# Fitting a nanobody to a Streptomyces phosphatase domain

The starting nanobody lies across an arginine-rich surface of its target, a phosphotyrosine protein phosphatase I domain-containing protein from Streptomyces. All structures and binding effects here are computed rather than measured.

Target: MTAFEVLFVCTGNRHRSPVAERLLAAALPEPDFHVRSAGTEARPAPLDAVTRAIIAELGAEAGDFTARRLRAGHVERADLVLGLERCHRDAAVRLPWCPRRCRR

Starting nanobody: QVQLVETGGGLVQAGGSLRLSCAASGNNYIIFSMGWYRQAPGKQRELVAAIDDDGDIYYADSVQGRFTISRDNAKNAVYLQMNSLTPEDTAVYFCNAEAQGIDDPSDYDDYWGQGTQVTVSS

Numbering runs sequentially along each chain, without an antibody scheme. CDR2 meets the target's loops at Arg43 to Pro46, Arg69 and Arg71. CDR3 reaches target Arg36, Arg68 and the helix bearing His74 and Arg77, while the framework rests against target Asp64 to Thr66.

## F32L/D53Q

What do a smaller CDR1 side chain and a neutralized CDR2 aspartate do?

Result: Predicted affinity rises, and both mutations are kept. Phe32 packed against target Arg71 and Asp53 formed a salt bridge with it, whereas their replacements only graze it. Binder Glu98 gains packing on target Arg68, but the contacts do not clearly explain the improvement.

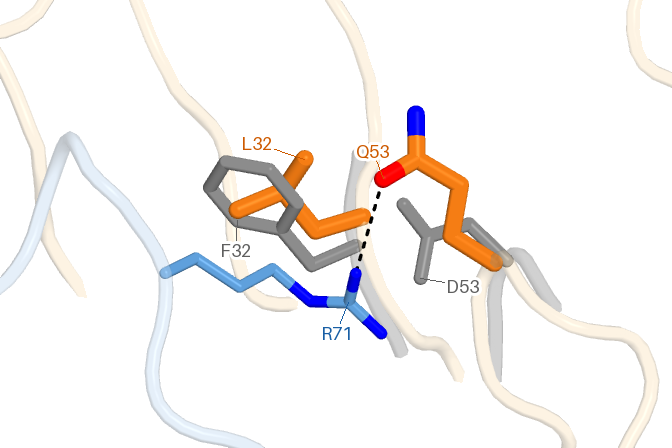
F32L and D53Q near Arg71, with old side chains gray, new ones orange and target residues blue. In every panel, a dashed line is a polar contact in that particular model; only those that persist from model to model count as bonds in the text.

## Q53W/D54H/Y108S

How do larger rings in CDR2 combine with a serine in CDR3?

Result: The predicted effect is negative. Trp53 packs on target Arg71, but His54 lacks the aspartate's salt bridges to Arg69 and Arg71. Ser108 trades the tyrosine's broad packing and hydrogen bonds for a backbone bond to target Arg77. Either loss could matter.

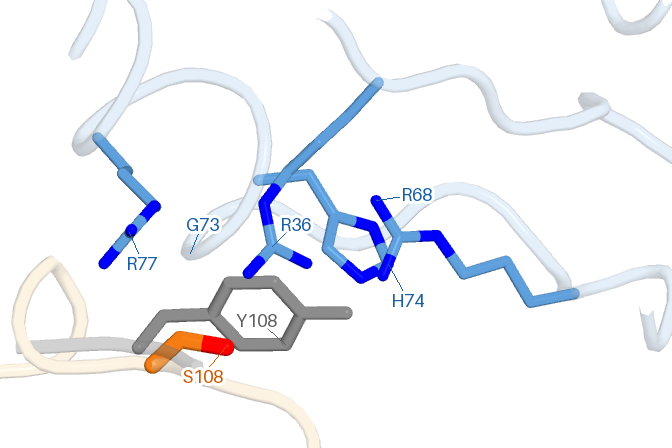
Y108S with target Arg36, Arg68, His74 and Arg77.

## L32D/D52L

What if a leucine and an aspartate exchange places?

Result: Predicted affinity falls sharply. Leu32 had skimmed target Arg71 and Asp52 had rested on Pro44. The variant has no reliable docked arrangement, so neither mutation can be singled out.

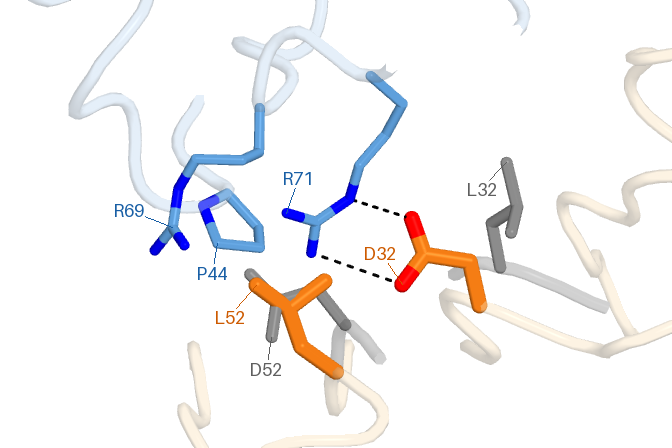
L32D and D52L near target Pro44, Arg69 and Arg71.

## D52W

Can tryptophan stand in for this CDR2 aspartate?

Result: The mutation is predicted to diminish binding greatly, leaving the pose uncertain. Asp52 sits against target Pro44 with arginines nearby, so a small acid probably suits the spot better than a bulky ring.

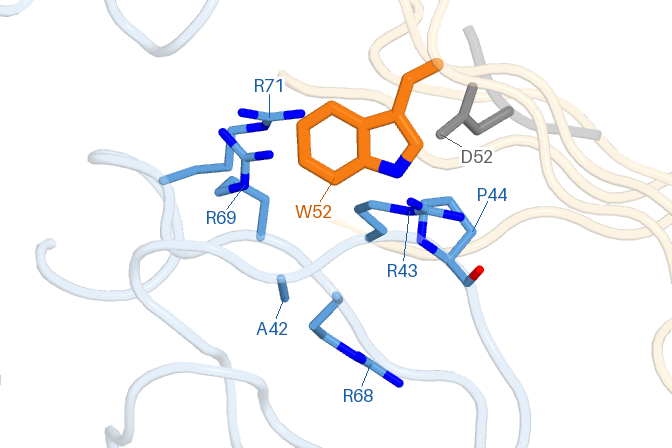
D52W among target Arg43, Pro44, Arg69 and Arg71.

## D54N/S106A/D110G

What follows from removing two charges and a hydroxyl?

Result: Predicted affinity falls. Asn54 loses the salt bridges to target Arg69 and Arg71, and Gly110 those to Arg36 and Arg68. Ala106 packs on target Glu76 as serine did. A new bridge from binder Asp109 to target Arg77 apparently cannot compensate.

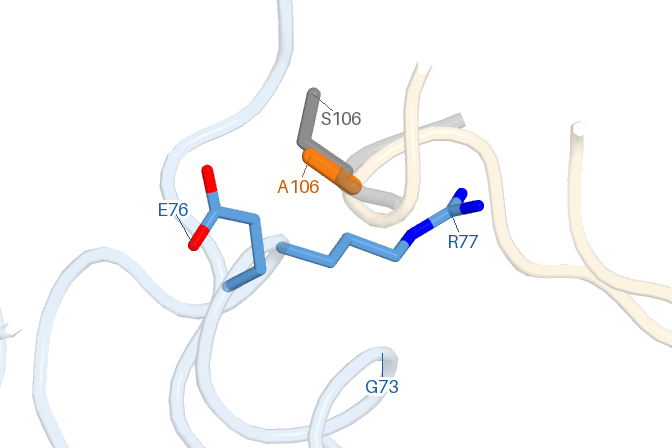
S106A beside target Gly73, Glu76 and Arg77.

## Y108F/D110T

How does CDR3 fare with phenylalanine and threonine?

Result: The pair is predicted to diminish binding. Phe108 still packs on target His74 and Arg77 but, lacking a hydroxyl, no longer hydrogen-bonds to Arg68 or His74. Thr110 gives up the aspartate's salt bridges and makes no lasting contact.

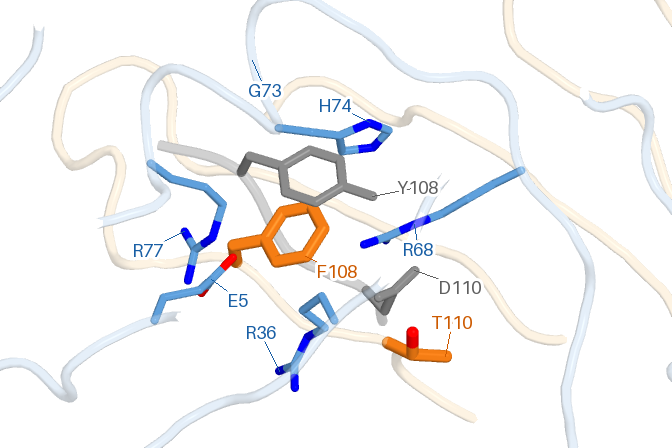
Y108F and D110T near target Arg36, Arg68, His74 and Arg77.

## S33G/S106L/D110W

What about a glycine in CDR1 and two hydrophobic residues in CDR3?

Result: The predicted effect is positive, and all three join the best design so far. Leu106 packs on target Arg77 and bonds to it through the backbone, where serine touched Glu76. Trp110 replaces salt bridges with packing on target Arg68, which also loses its bridge to binder Glu98. Position 33 has no stable contact either way. Covering the arginines' long side chains may outweigh the lost charge pairs, though no mutation is isolated.

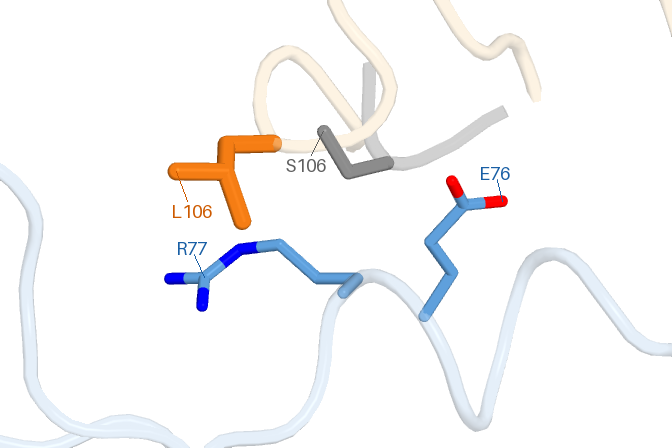
S106L beside target Glu76 and Arg77.

## D104N/L106S

What happens with asparagine at 104 and serine restored at 106?

Result: Predicted affinity drops. Neither residue at 104 holds on to the target. Ser106 still touches target Arg77 but loses the backbone hydrogen bond, hinting that leucine seats the loop better.

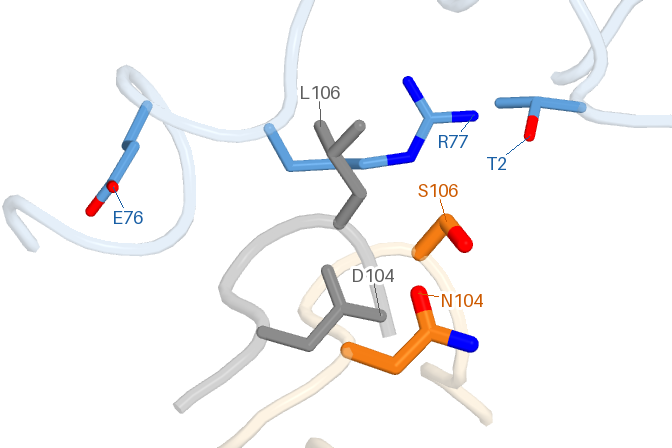
D104N and L106S with target Thr2, Glu76 and Arg77.

## D52Y/Y108F/W110D

How does reshuffling the aromatic and acidic residues play out?

Result: The predicted effect is strongly negative, with no dependable pose. The mutations remove Asp52, by now bridged to target Arg71, along with Tyr108's hydroxyl and the Trp110 ring that lay on target Arg68. Their shares cannot be separated.

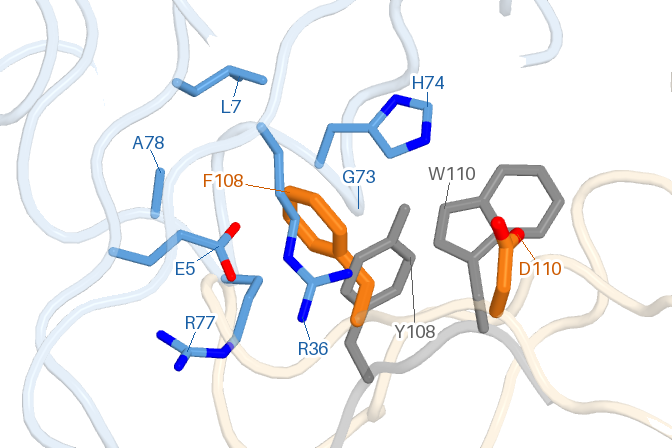
Y108F and W110D near target Arg36, His74 and Arg77, with the variant overlaid on the earlier design's pose.

## D56I/E98D/D109S

What if two acids go and another is shortened?

Result: Predicted affinity falls steeply, and the placement becomes uncertain. Asp56 and Asp109 had paired with target Arg43 and Arg36, while Glu98 hydrogen-bonded to His74. Losing charge and reach on such a basic surface is a plausible cause.

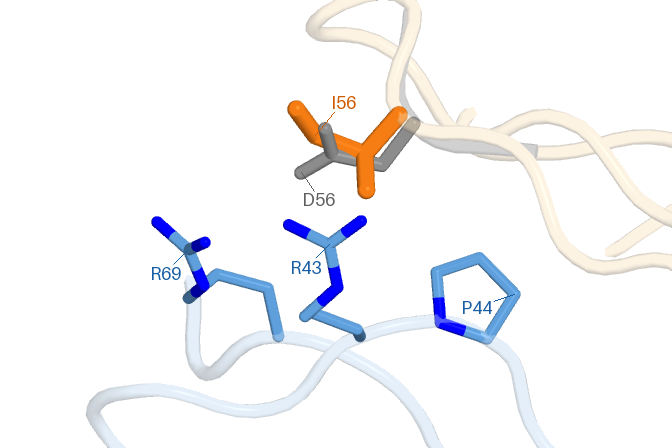
D56I near target Arg43, Pro44 and Arg69.

## A50G/D56E/Y108S

How does a longer acid fare alongside two trimmed side chains?

Result: The combination is predicted to diminish binding severely, and no convincing pose emerges. Ala50 only brushed target Pro44 and Thr66, and Glu56 retains the charge that paired with Arg43. Losing Tyr108's packing on target Arg36, His74 and Arg77 is one suspect.

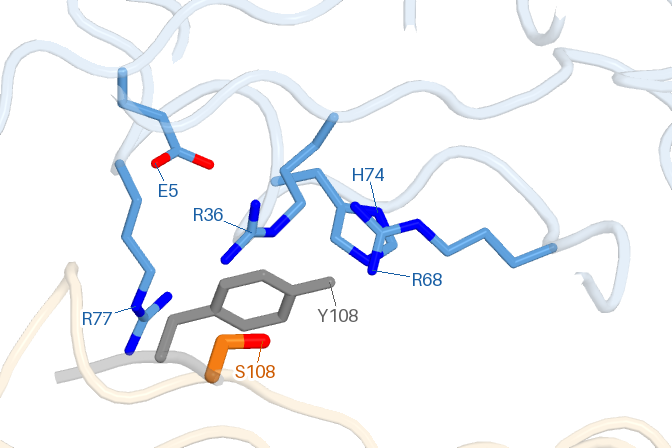
Y108S with target Glu5, Arg36, Arg68, His74 and Arg77.

## D104L

What does leucine do at this CDR3 position?

Result: It is predicted to boost binding and is carried forward. Neither side chain contacts the target steadily, so the effect is probably indirect, through loop shape or charge. Binder Glu98 regains its salt bridge and packing with target Arg68, and binder Pro105 shifts from target Glu76 to Thr2. The Asp52 bridge to target Arg71 and the Leu106 backbone bond to target Arg77 disappear.

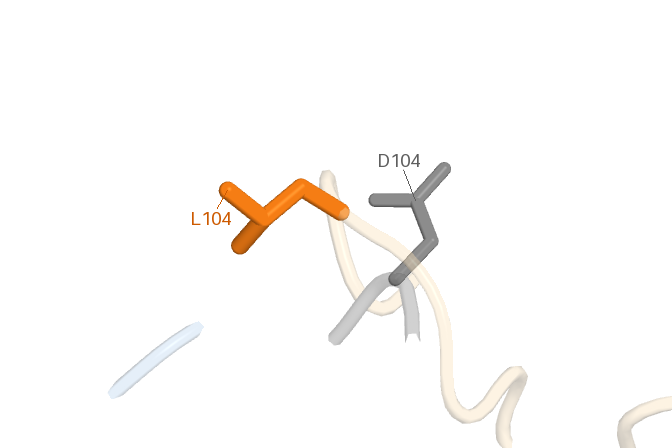
D104L, with no target residue close enough to be drawn.

## L32I/D56N

How are two conservative substitutions received?

Result: Predicted affinity falls a long way. Leu32 had come to pack on target His74, whereas Ile32 merely grazes Arg71. Asn56 still packs on target Arg43, but a hydrogen bond replaces the salt bridge. Binder Tyr108 also loses a backbone bond to target Arg36. Both shape and charge may contribute.

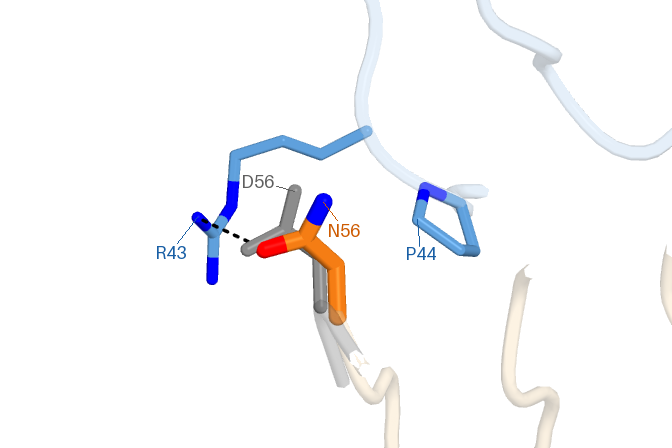
D56N beside target Arg43 and Pro44.

## D52E/Y58K/D109R

What comes of lengthening one acid and adding two basic residues?

Result: The predicted effect is heavily negative, and the nanobody cannot be placed with confidence. Asp52 and Tyr58 had covered the target's Pro44 to Pro46 stretch, and Asp109 paired with target Arg36. The added positive charges may be repelled by the target's arginines.

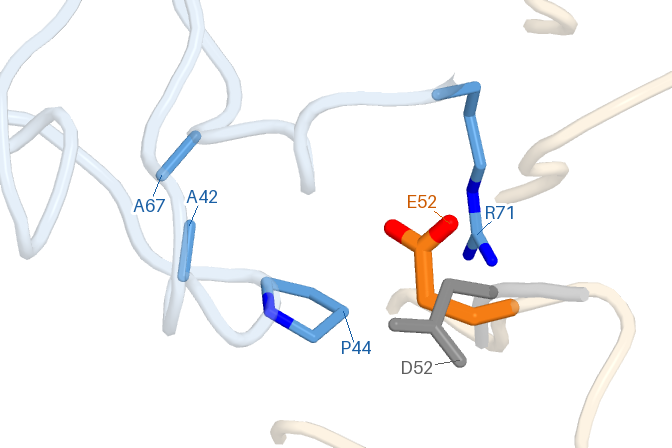
D52E near target Ala42, Pro44 and Arg71, with the variant overlaid on the earlier design's pose.

## L32Q/P105S/Y108D

Can polar residues take over these packing positions?

Result: They are predicted to diminish binding substantially. Gln32 hardly reaches target His74, and Ser105 lets go of Thr2. Asp108 gains a salt bridge to target Arg77 but abandons the tyrosine's hydrogen bond to Glu5 and most of its packing. A charge pair seems a poor exchange for that coverage.

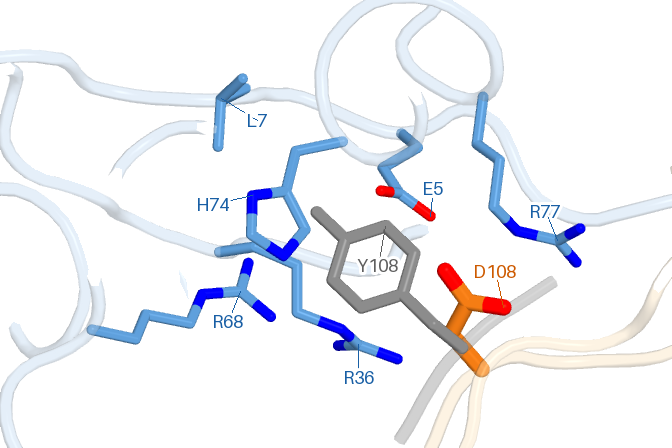
Y108D among target Glu5, Arg36, Arg68, His74 and Arg77.

## L106Y/Y108H

What if tyrosine moves to 106 and histidine fills 108?

Result: Predicted affinity drops markedly. Tyr106 only skims target Arg77, where leucine packed on Glu76. His108 hydrogen-bonds to target Arg68 and keeps packing on His74 and Arg77, but loses Glu5 and Arg36, perhaps because it is shorter.

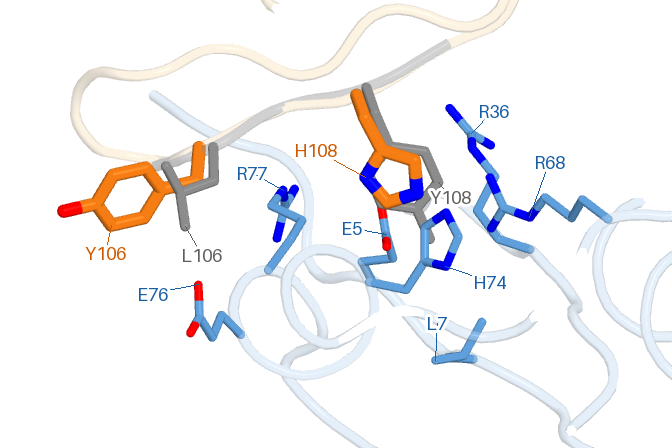
L106Y and Y108H with target Glu5, Arg36, His74, Glu76 and Arg77.

## Y108F

What does removing just the hydroxyl do?

Result: The predicted effect is large and negative. Phe108 stays against target His74 and Arg77 but loses the hydrogen bond to Glu5 and the contacts with Arg36 and Arg68. Binder Gln100 and Pro105 also release target Gly73 and Thr2. The hydroxyl appears to anchor the ring and help position CDR3.

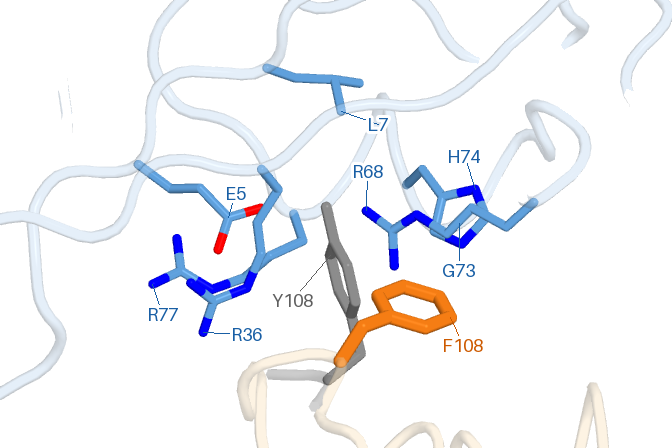
Y108F among target Glu5, Arg36, Arg68, His74 and Arg77.

## The resulting design

The best design overall carries F32L/S33G/D53Q/D104L/S106L/D110W. Its modelled interface is confident, and its predicted affinity is far above that of the start.

Final nanobody: QVQLVETGGGLVQAGGSLRLSCAASGNNYIILGMGWYRQAPGKQRELVAAIDQDGDIYYADSVQGRFTISRDNAKNAVYLQMNSLTPEDTAVYFCNAEAQGIDLPLDYDWYWGQGTQVTVSS

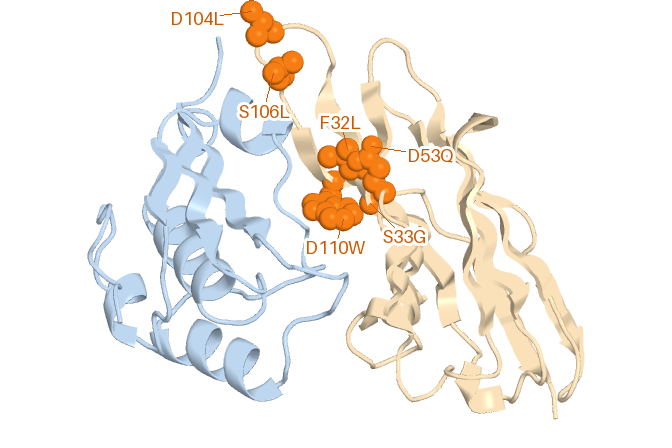
The whole final complex, with the target pale blue, the binder pale orange and side chains that differ from the start as orange spheres.

## What this target wants

The predictions favor tyrosine at binder position 108, hydrogen-bonded to target Glu5 and packed among Arg36, Arg68, His74 and Arg77, and aspartate at 52 against target Pro44. Single mutations support both.

Combined mutations suggest keeping the acids that meet target arginines: Asp54 with Arg69 and Arg71, Asp56 with Arg43, Glu98 with Arg68, and Asp109 with Arg36. Binder Tyr58 covers the target's proline-rich loop, while the untested framework residues Tyr37, Arg45, Leu47 and Trp112 hold the region around target Asp64 to Thr66.

Not every acid is needed. The favored design has glutamine at 53, leucine at 104 away from the target, and tryptophan at 110, finally resting on target Thr66. Its Leu32 and Leu106 pack on target His74 and Glu76.

The predictions argue against bulk at 52, any of the tested replacements for Tyr108 and, more tentatively, neutralizing the paired acids or adding positive charge opposite the arginines.